Side-chain swaps in a minibinder against antitoxin Xre

The binder covers a patch of helices and loops on antitoxin Xre from Yersinia enterocolitica, a surface that mixes hydrophobic and charged side chains and takes in the end of the chain. Every structure and outcome here is a computed prediction, and none comes from a binding experiment.

Target sequence: MRAYHPTPATKTRALWREIGLPASRGTVLVDSIKMGFSVDVIDSIHLWASIPKAEILRATGIPSRSLTRRRTHDGRFTPEESERIARFVRVMDAAVDLFGGDKGKAITWMSTPIKGLGHRSPDSLLETETGALEVCDLIGRLEHGVFS

Starting binder, 93 residues: SKELDELFKLLDKFGISKKNQRKFLKLREKLFKDLKKAKTLDEFLEVARKFREKVFKIFTKSISPKGAKELIYNLMRIAWRSLFEILKFYLYN

Folding the sequences together gives this model.
Amino acid sequence: MRAYHPTPATKTRALWREIGLPASRGTVLVDSIKMGFSVDVIDSIHLWASIPKAEILRATGIPSRSLTRRRTHDGRFTPEESERIARFVRVMDAAVDLFGGDKGKAITWMSTPIKGLGHRSPDSLLETETGALEVCDLIGRLEHGVFS
Amino acid sequence: SKELDELFKLLDKFGISKKNQRKFLKLREKLFKDLKKAKTLDEFLEVARKFREKVFKIFTKSISPKGAKELIYNLMRIAWRSLFEILKFYLYN
């Protein structure tokens, strides 16, 4: 258990509500992933973060042609695609918390090559669970090492 | 400066004596000097940990351990912009 408690869950969940997701964790999120997120979630992340949709798709490993296909079919991502999006949002949420709610600095940090990640940007590592864990571990080290 | 004004207001609000506020400021000066010398992220984080440990001992002379932890967290958050400028070495190299 850490010596200092993290930000309350309700503050962490604000990003998730703003982009139209029902929860940031728990069985509610699991059920939402199994149903498939609405493709509109990409638009919501784009508006929230001011990140081009192409970059969101690249960071989640979702081909743009898949988005086009989802839009013209049932308007929902697959569970696998939805898990990748949830992973991206989870890491973004953690980065925003690291910067005390400063969205702009968090987004800049996510796109900047970092020595601690082998000169890779955090957003280049989110296509895999292992890469996302490395970014989350770095965020945790910074959070606990600087503030705790 | 504006950051220092915020730090003093917070230290006063938590009841830290003027003597211990001066000790905090000296430790803060040493923190920034030592952080600028750090060559690795591990060194940077160890300097920050040692600073918080020393400040915790000073603050617990005036306030509870729980209050000291809360105060230190908030002081580091106030200083985050200055700390981030030093940490940039690890972001761009």
């Amino acid at each position: 258990m850490r010596a200092y408690h993290p930000t309350p869950a309700t503050k962490t969940r604000a990003l998730w509500r703003e982009i139209g997701l029902p929860a940031s964790r728990g069985t509610v999120l699991v059920d939402s992933i199994k149903m498939g997120f609405s493709v509109d979630v990409i638009d919501s992340i784009h508006l929230w973060a001011s990140i081009p949709k192409a970059e969101i798709l690249r960071a989640t490993g979702i081909p743009s042609r898949s988005l086009t296909r989802r839009r013209t079919h049932d308007g929902r991502f697959t569970p696998e695609e939805s898990e990748r999006i949830a992973r991206f949002v989870r890491v973004m949420d953690a980065a925003v918390d690291l910067f005390g709610g400063d969205k702009g600095k968090a987004i800049t940090w996510m796109s900047t090559p970092i020595k601690g990640l082998g000169h890779r940007s955090p957003d280049s590592l989110l296509e895999t669970e292992t890469g996302a864990l490395e970014v989350c571990d770095l965020i945790g080290r910074l959070e606990h090492g600087v503030f705790s | 400066s504006k950051e220092l004004d915020e730090l003093f207001k917070l230290l006063d609000k938590f009841g830290i004596s003027k003597k211990n506020q001066r000790k905090f400021l000296k430790l803060r000066e040493k923190l920034f000097k030592d952080l600028k010398k750090a060559k690795t992220l591990d060194e940077f984080l160890e300097v920050a940990r040692k600073f918080r440990e020393k400040v915790f001992k000073i603050f617990t002379k005036s306030i509870s351990p729980k209050g000291a932890k809360e105060l230190i967290y908030n002081l580091m958050r106030i200083a985050w912009r200055s700390l981030f400028e030093i940490l940039k070495f690890y972001l761009y190299n």

The binder meets this surface with helices 3 and 4. Each design is built from, and compared with, the parent sequence, meaning the best one so far. All swaps are in the binder.

Problem 1. Helix 4 takes A to M at position 79 and W to Q at position 80. A79 has no stable contact, while W80 lies against target F99, V146 and F147. What is the effect?

Solution. The pair is predicted to be helpful and enters the parent sequence. Q80 still touches target F99 and F147 and adds a hydrogen bond to the backbone of L98, while binder F84 gains contact with target L98, V146 and F147. M79 does not engage the target. The slimmer glutamine may satisfy a backbone group and leave room for F84, although neither swap is tested alone.

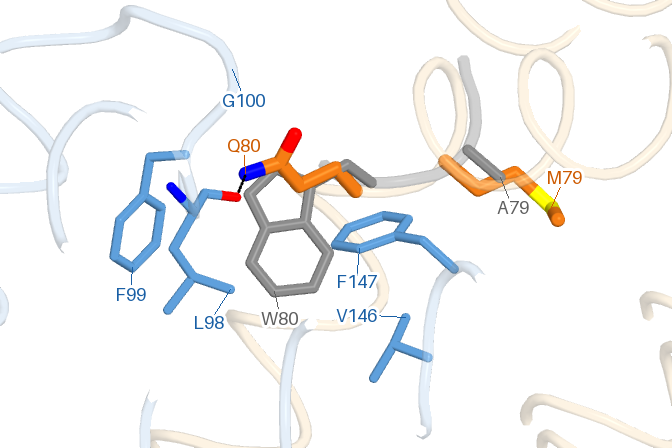
W to Q at position 80 and A to M at position 79, with old side chains gray, new ones orange, and target L98, F99, V146 and F147 blue. Here and below, any dashes link polar atoms that lie close in one sampled model; the description keeps to bonds found in a majority of the models.

Problem 2. Binder Y73 rests on target F147, and binder Y92 on target T112. What follows from Y to A at position 73 with Y to W at position 92?

Solution. This design is predicted to be harmful, so the parent sequence stands. W92 spreads over target F99, W109, T112 and I114, but A73 hardly reaches F147. Binder M76 also leaves that ring, and binder R77 loses its salt bridge to target E143. The losses around F147 probably outweigh whatever the tryptophan adds.

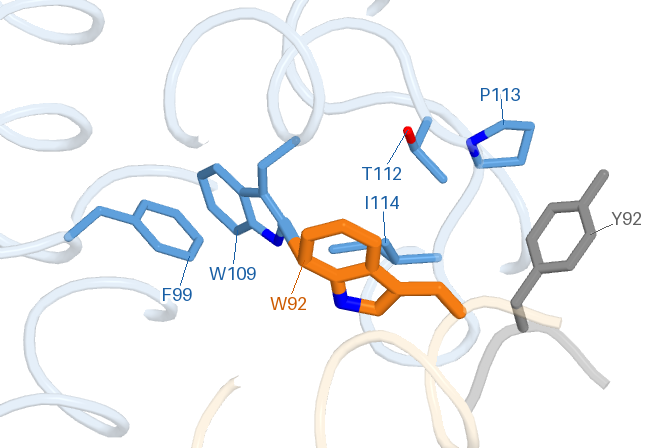
Y to W at position 92, beside target F99, W109, T112 and I114.

Problem 3. L71, in helix 4, makes no lasting contact with the target. Does L to A at position 71 matter?

Solution. The swap is predicted to be harmless, but brings no gain and is not kept. A71 also stays clear of the target, which may explain why a smaller side chain is tolerated.

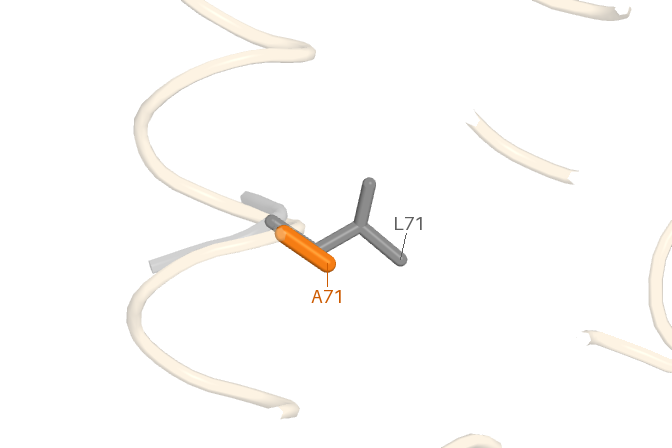
L to A at position 71, with no target residue near enough to draw.

Problem 4. In helix 3, R52 hydrogen-bonds to the backbone of target G145 and V146 and touches S148. In helix 4, L91 grazes target K115. How do R to S at position 52 and L to T at position 91 fare?

Solution. Together they are predicted to be harmful and are dropped. T91 meets target P113 and I114, but S52 holds none of the arginine's contacts. Serine is probably too short to reach the target's tail, though the threonine may share the blame.

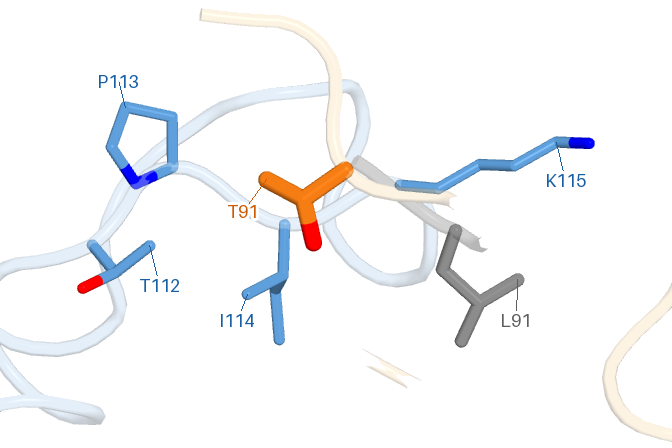
L to T at position 91, near target T112, P113, I114 and K115.

Problem 5. Consider F to H at position 56 and Q to L at position 80. F56, in helix 3, has no regular target partner, while Q80 bonds to the backbone of target L98 and touches F99 and F147. What happens?

Solution. The combination is predicted to be harmful, leaving the parent sequence unchanged. L80 touches both target rings, but its side chain cannot form the hydrogen bond. Binder F84 shifts from target L98, V146 and F147 to K105 and W109. This fits a preference for glutamine at position 80, although H56, still away from the target, could disturb the binder's fold.

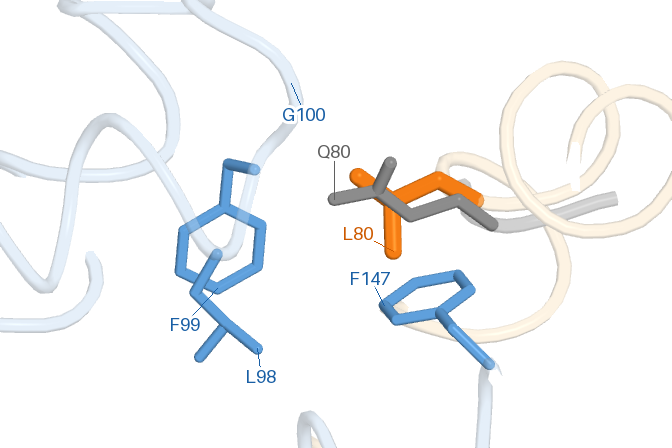
Q to L at position 80, with target L98, F99, G100 and F147.

Problem 6. L45, in helix 3, sits against target R141 and G145. What does L to F at position 45 do?

Solution. It is predicted to be helpful and is carried forward. F45 keeps both contacts and adds target L142 and V146, so the ring seems to cover more nonpolar surface. Binder R52 also reaches target F147, and the hydrogen bond from binder Q80 moves to the backbone of target F99.

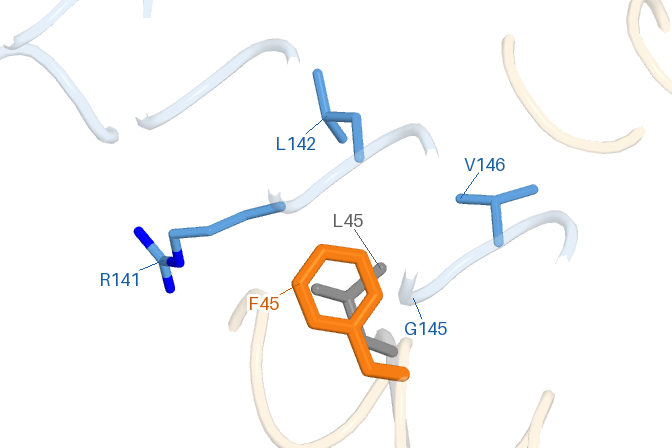
L to F at position 45, facing target R141, L142, G145 and V146.

Problem 7. Neither K13 in helix 1 nor L71 in helix 4 touches the target consistently. What comes of K to A at position 13 plus L to A at position 71?

Solution. The design is predicted to be very harmful and is set aside. Neither alanine contacts the target, yet binder D42 loses its salt bridge to target R141, and binder R77 and Q80 each lose a bond to the target backbone. Since A71 is tolerated in an earlier parent sequence, suspicion falls on position 13 or the combination. Local contacts do not explain the damage.

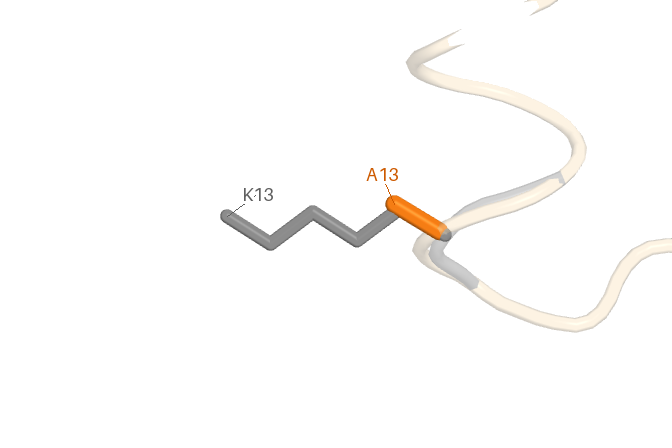
K to A at position 13, with the old binder laid onto the new pose and no target residue in range.

Problem 8. In helix 4, R81 forms a salt bridge with target D102, and Y90 brushes target K115 and G116. What about R to D at position 81 with Y to I at position 90?

Solution. These swaps are predicted to be very helpful, and both join the parent sequence. D81 pairs with target K105, while I90 only skims target K115. An acid may suit a spot where arginine can come close to the like charge of K105, but the credit cannot be divided between the swaps.

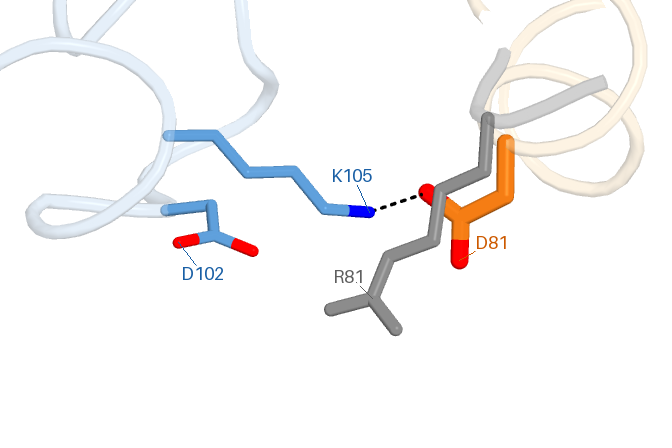
R to D at position 81, with target D102 and K105.

Problem 9. At the binder's end, Y92 lies on target T112 and I114, and N93 just reaches target K115. How do Y to H at position 92 and N to Y at position 93 perform?

Solution. They are predicted to be harmless, with no advantage, and are not retained. H92 keeps target T112 and trades I114 for a hydrogen bond to the backbone of P113. The backbone of Y93 bonds to target K115. Gains and losses here may roughly cancel.

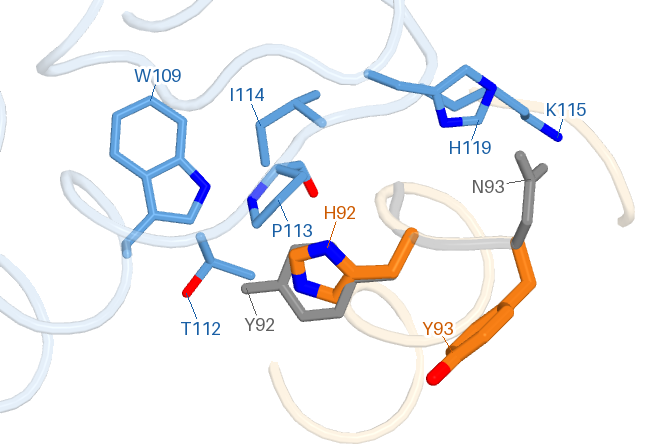
Y to H at position 92 and N to Y at position 93, near target T112, P113, I114 and K115.

Problem 10. F45 now covers target R141, L142 and G145. What is the effect of F to L at position 45?

Solution. The reversal is predicted to be harmless, and the parent sequence keeps F45. L45 touches only target G145, but binder L41 picks up target R141 and L142. That compensation suggests the ring's advantage depends on the surrounding sequence.

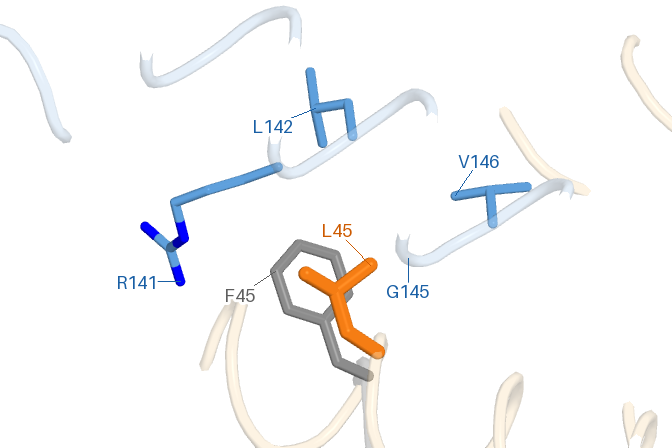
F to L at position 45, beside target R141, L142, G145 and V146.

Problem 11. Now pair F to L at position 45 with L to I at position 83. F45 has the same contacts as before, and L83, in helix 4, leans on target V146. How does this design compare?

Solution. It is predicted to be harmful and is discarded. L45 touches target R141 and G145, and I83 still meets V146, but binder Q80 loses its bond to target F99. Because L45 alone is tolerated, the likely cause is I83, by itself or in combination. Its branching near the backbone may fit this helix less well.

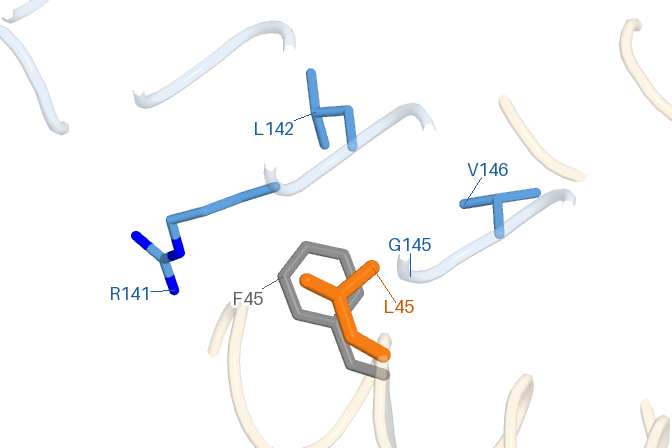
F to L at position 45 in the paired design, with target R141, L142, G145 and V146.

Problem 12. In helix 3, L41 lightly touches target L138, R141 and L142. Binder R52 bonds to the backbone of target G145 and V146 and rests on F147 and S148. What follows from L to I at position 41 and R to Q at position 52?

Solution. The pair is predicted to be very harmful and is not adopted. The binder can no longer be placed reliably, so no new contacts can be read. Both designs that replace R52 do worse, suggesting that it anchors the target's tail, though each carries a second swap.

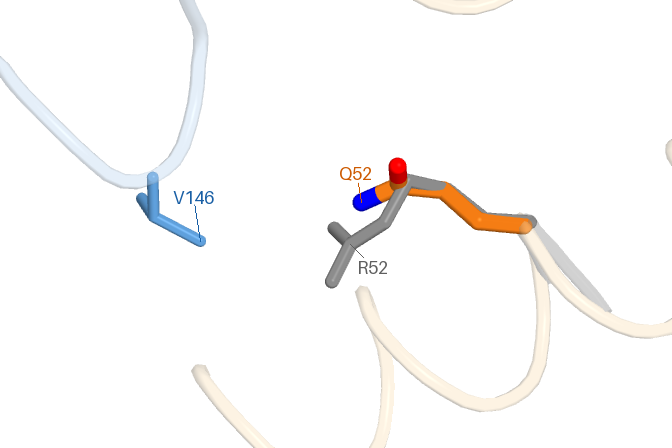
R to Q at position 52 near target V146, with the old binder laid onto the new pose.

Problem 13. In helix 4, F84 presses on target L98, F99 and F147, while L87 grazes target L142 and V146. What do F to L at position 84 and L to W at position 87 produce?

Solution. The result is predicted to be very harmful, and the parent sequence stays. W87 reaches target L98, F99, W109 and L142, but L84 gives up L98. Binder M76 loses target F147, and binder Y92 loses target I114. The bulky tryptophan may push helix 4 out of its seat.

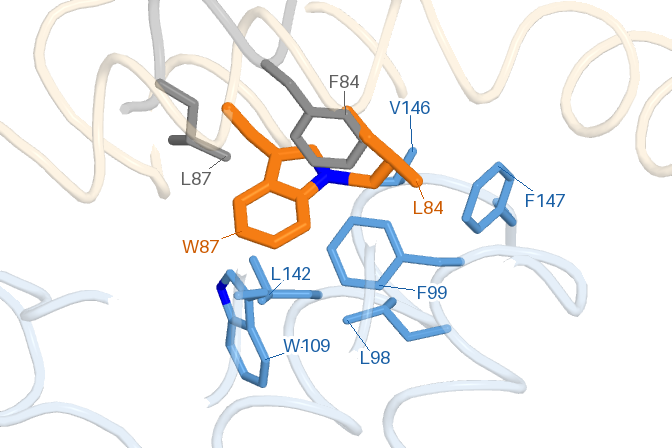
F to L at position 84 and L to W at position 87, among target L98, F99, W109, L142 and F147.

Problem 14. F84 again starts against target L98, F99 and F147, and its helix neighbour I86 has no stable target contact. What about F to M at position 84 with I to A at position 86?

Solution. This design is predicted to be harmless but does not replace the parent sequence. M84 retains only target F99, and A86 stays off the target. Flexible, nonpolar methionine may be an adequate substitute, perhaps helped by binder F45 reaching target V146.

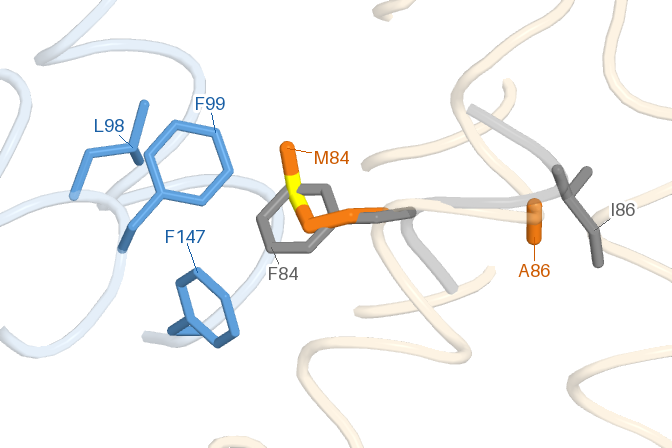
F to M at position 84 and I to A at position 86, with target L98, F99 and F147.

The best design overall is that of Problem 8, which carries F45, M79, Q80, D81 and I90. It is predicted to be far better than the start, with a confidently modelled interface.

Final binder: SKELDELFKLLDKFGISKKNQRKFLKLREKLFKDLKKAKTLDEFFEVARKFREKVFKIFTKSISPKGAKELIYNLMRIMQDSLFEILKFILYN

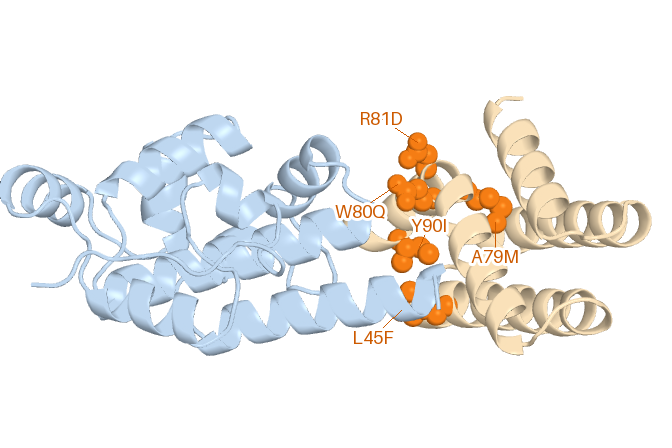
The final complex, with the target pale blue, the binder pale orange, and side chains that differ from the start as orange spheres.

The predictions favor a binder that surrounds target F147 and hydrogen-bonds to the nearby backbone. Binder Y73, M76 and F84 supply large side chains around that ring, with methionine tolerated at position 84. Binder F45 and L83 cover the stretch from target R141 to V146, although leucine can serve at position 45, and binder L91 and Y92 hold the loop around target I114.

Among polar binder residues, the predictions favor long arginines at positions 52 and 77 and glutamine at position 80, all bonding to the target backbone, with acids at positions 42 and 81 facing target R141 and K105. Judging from paired swaps, they disfavor shortening R52 or Y73, a nonpolar residue at position 80, isoleucine at position 83, tryptophan at position 87, and assuming that a residue outside the interface, such as binder K13, is free to change.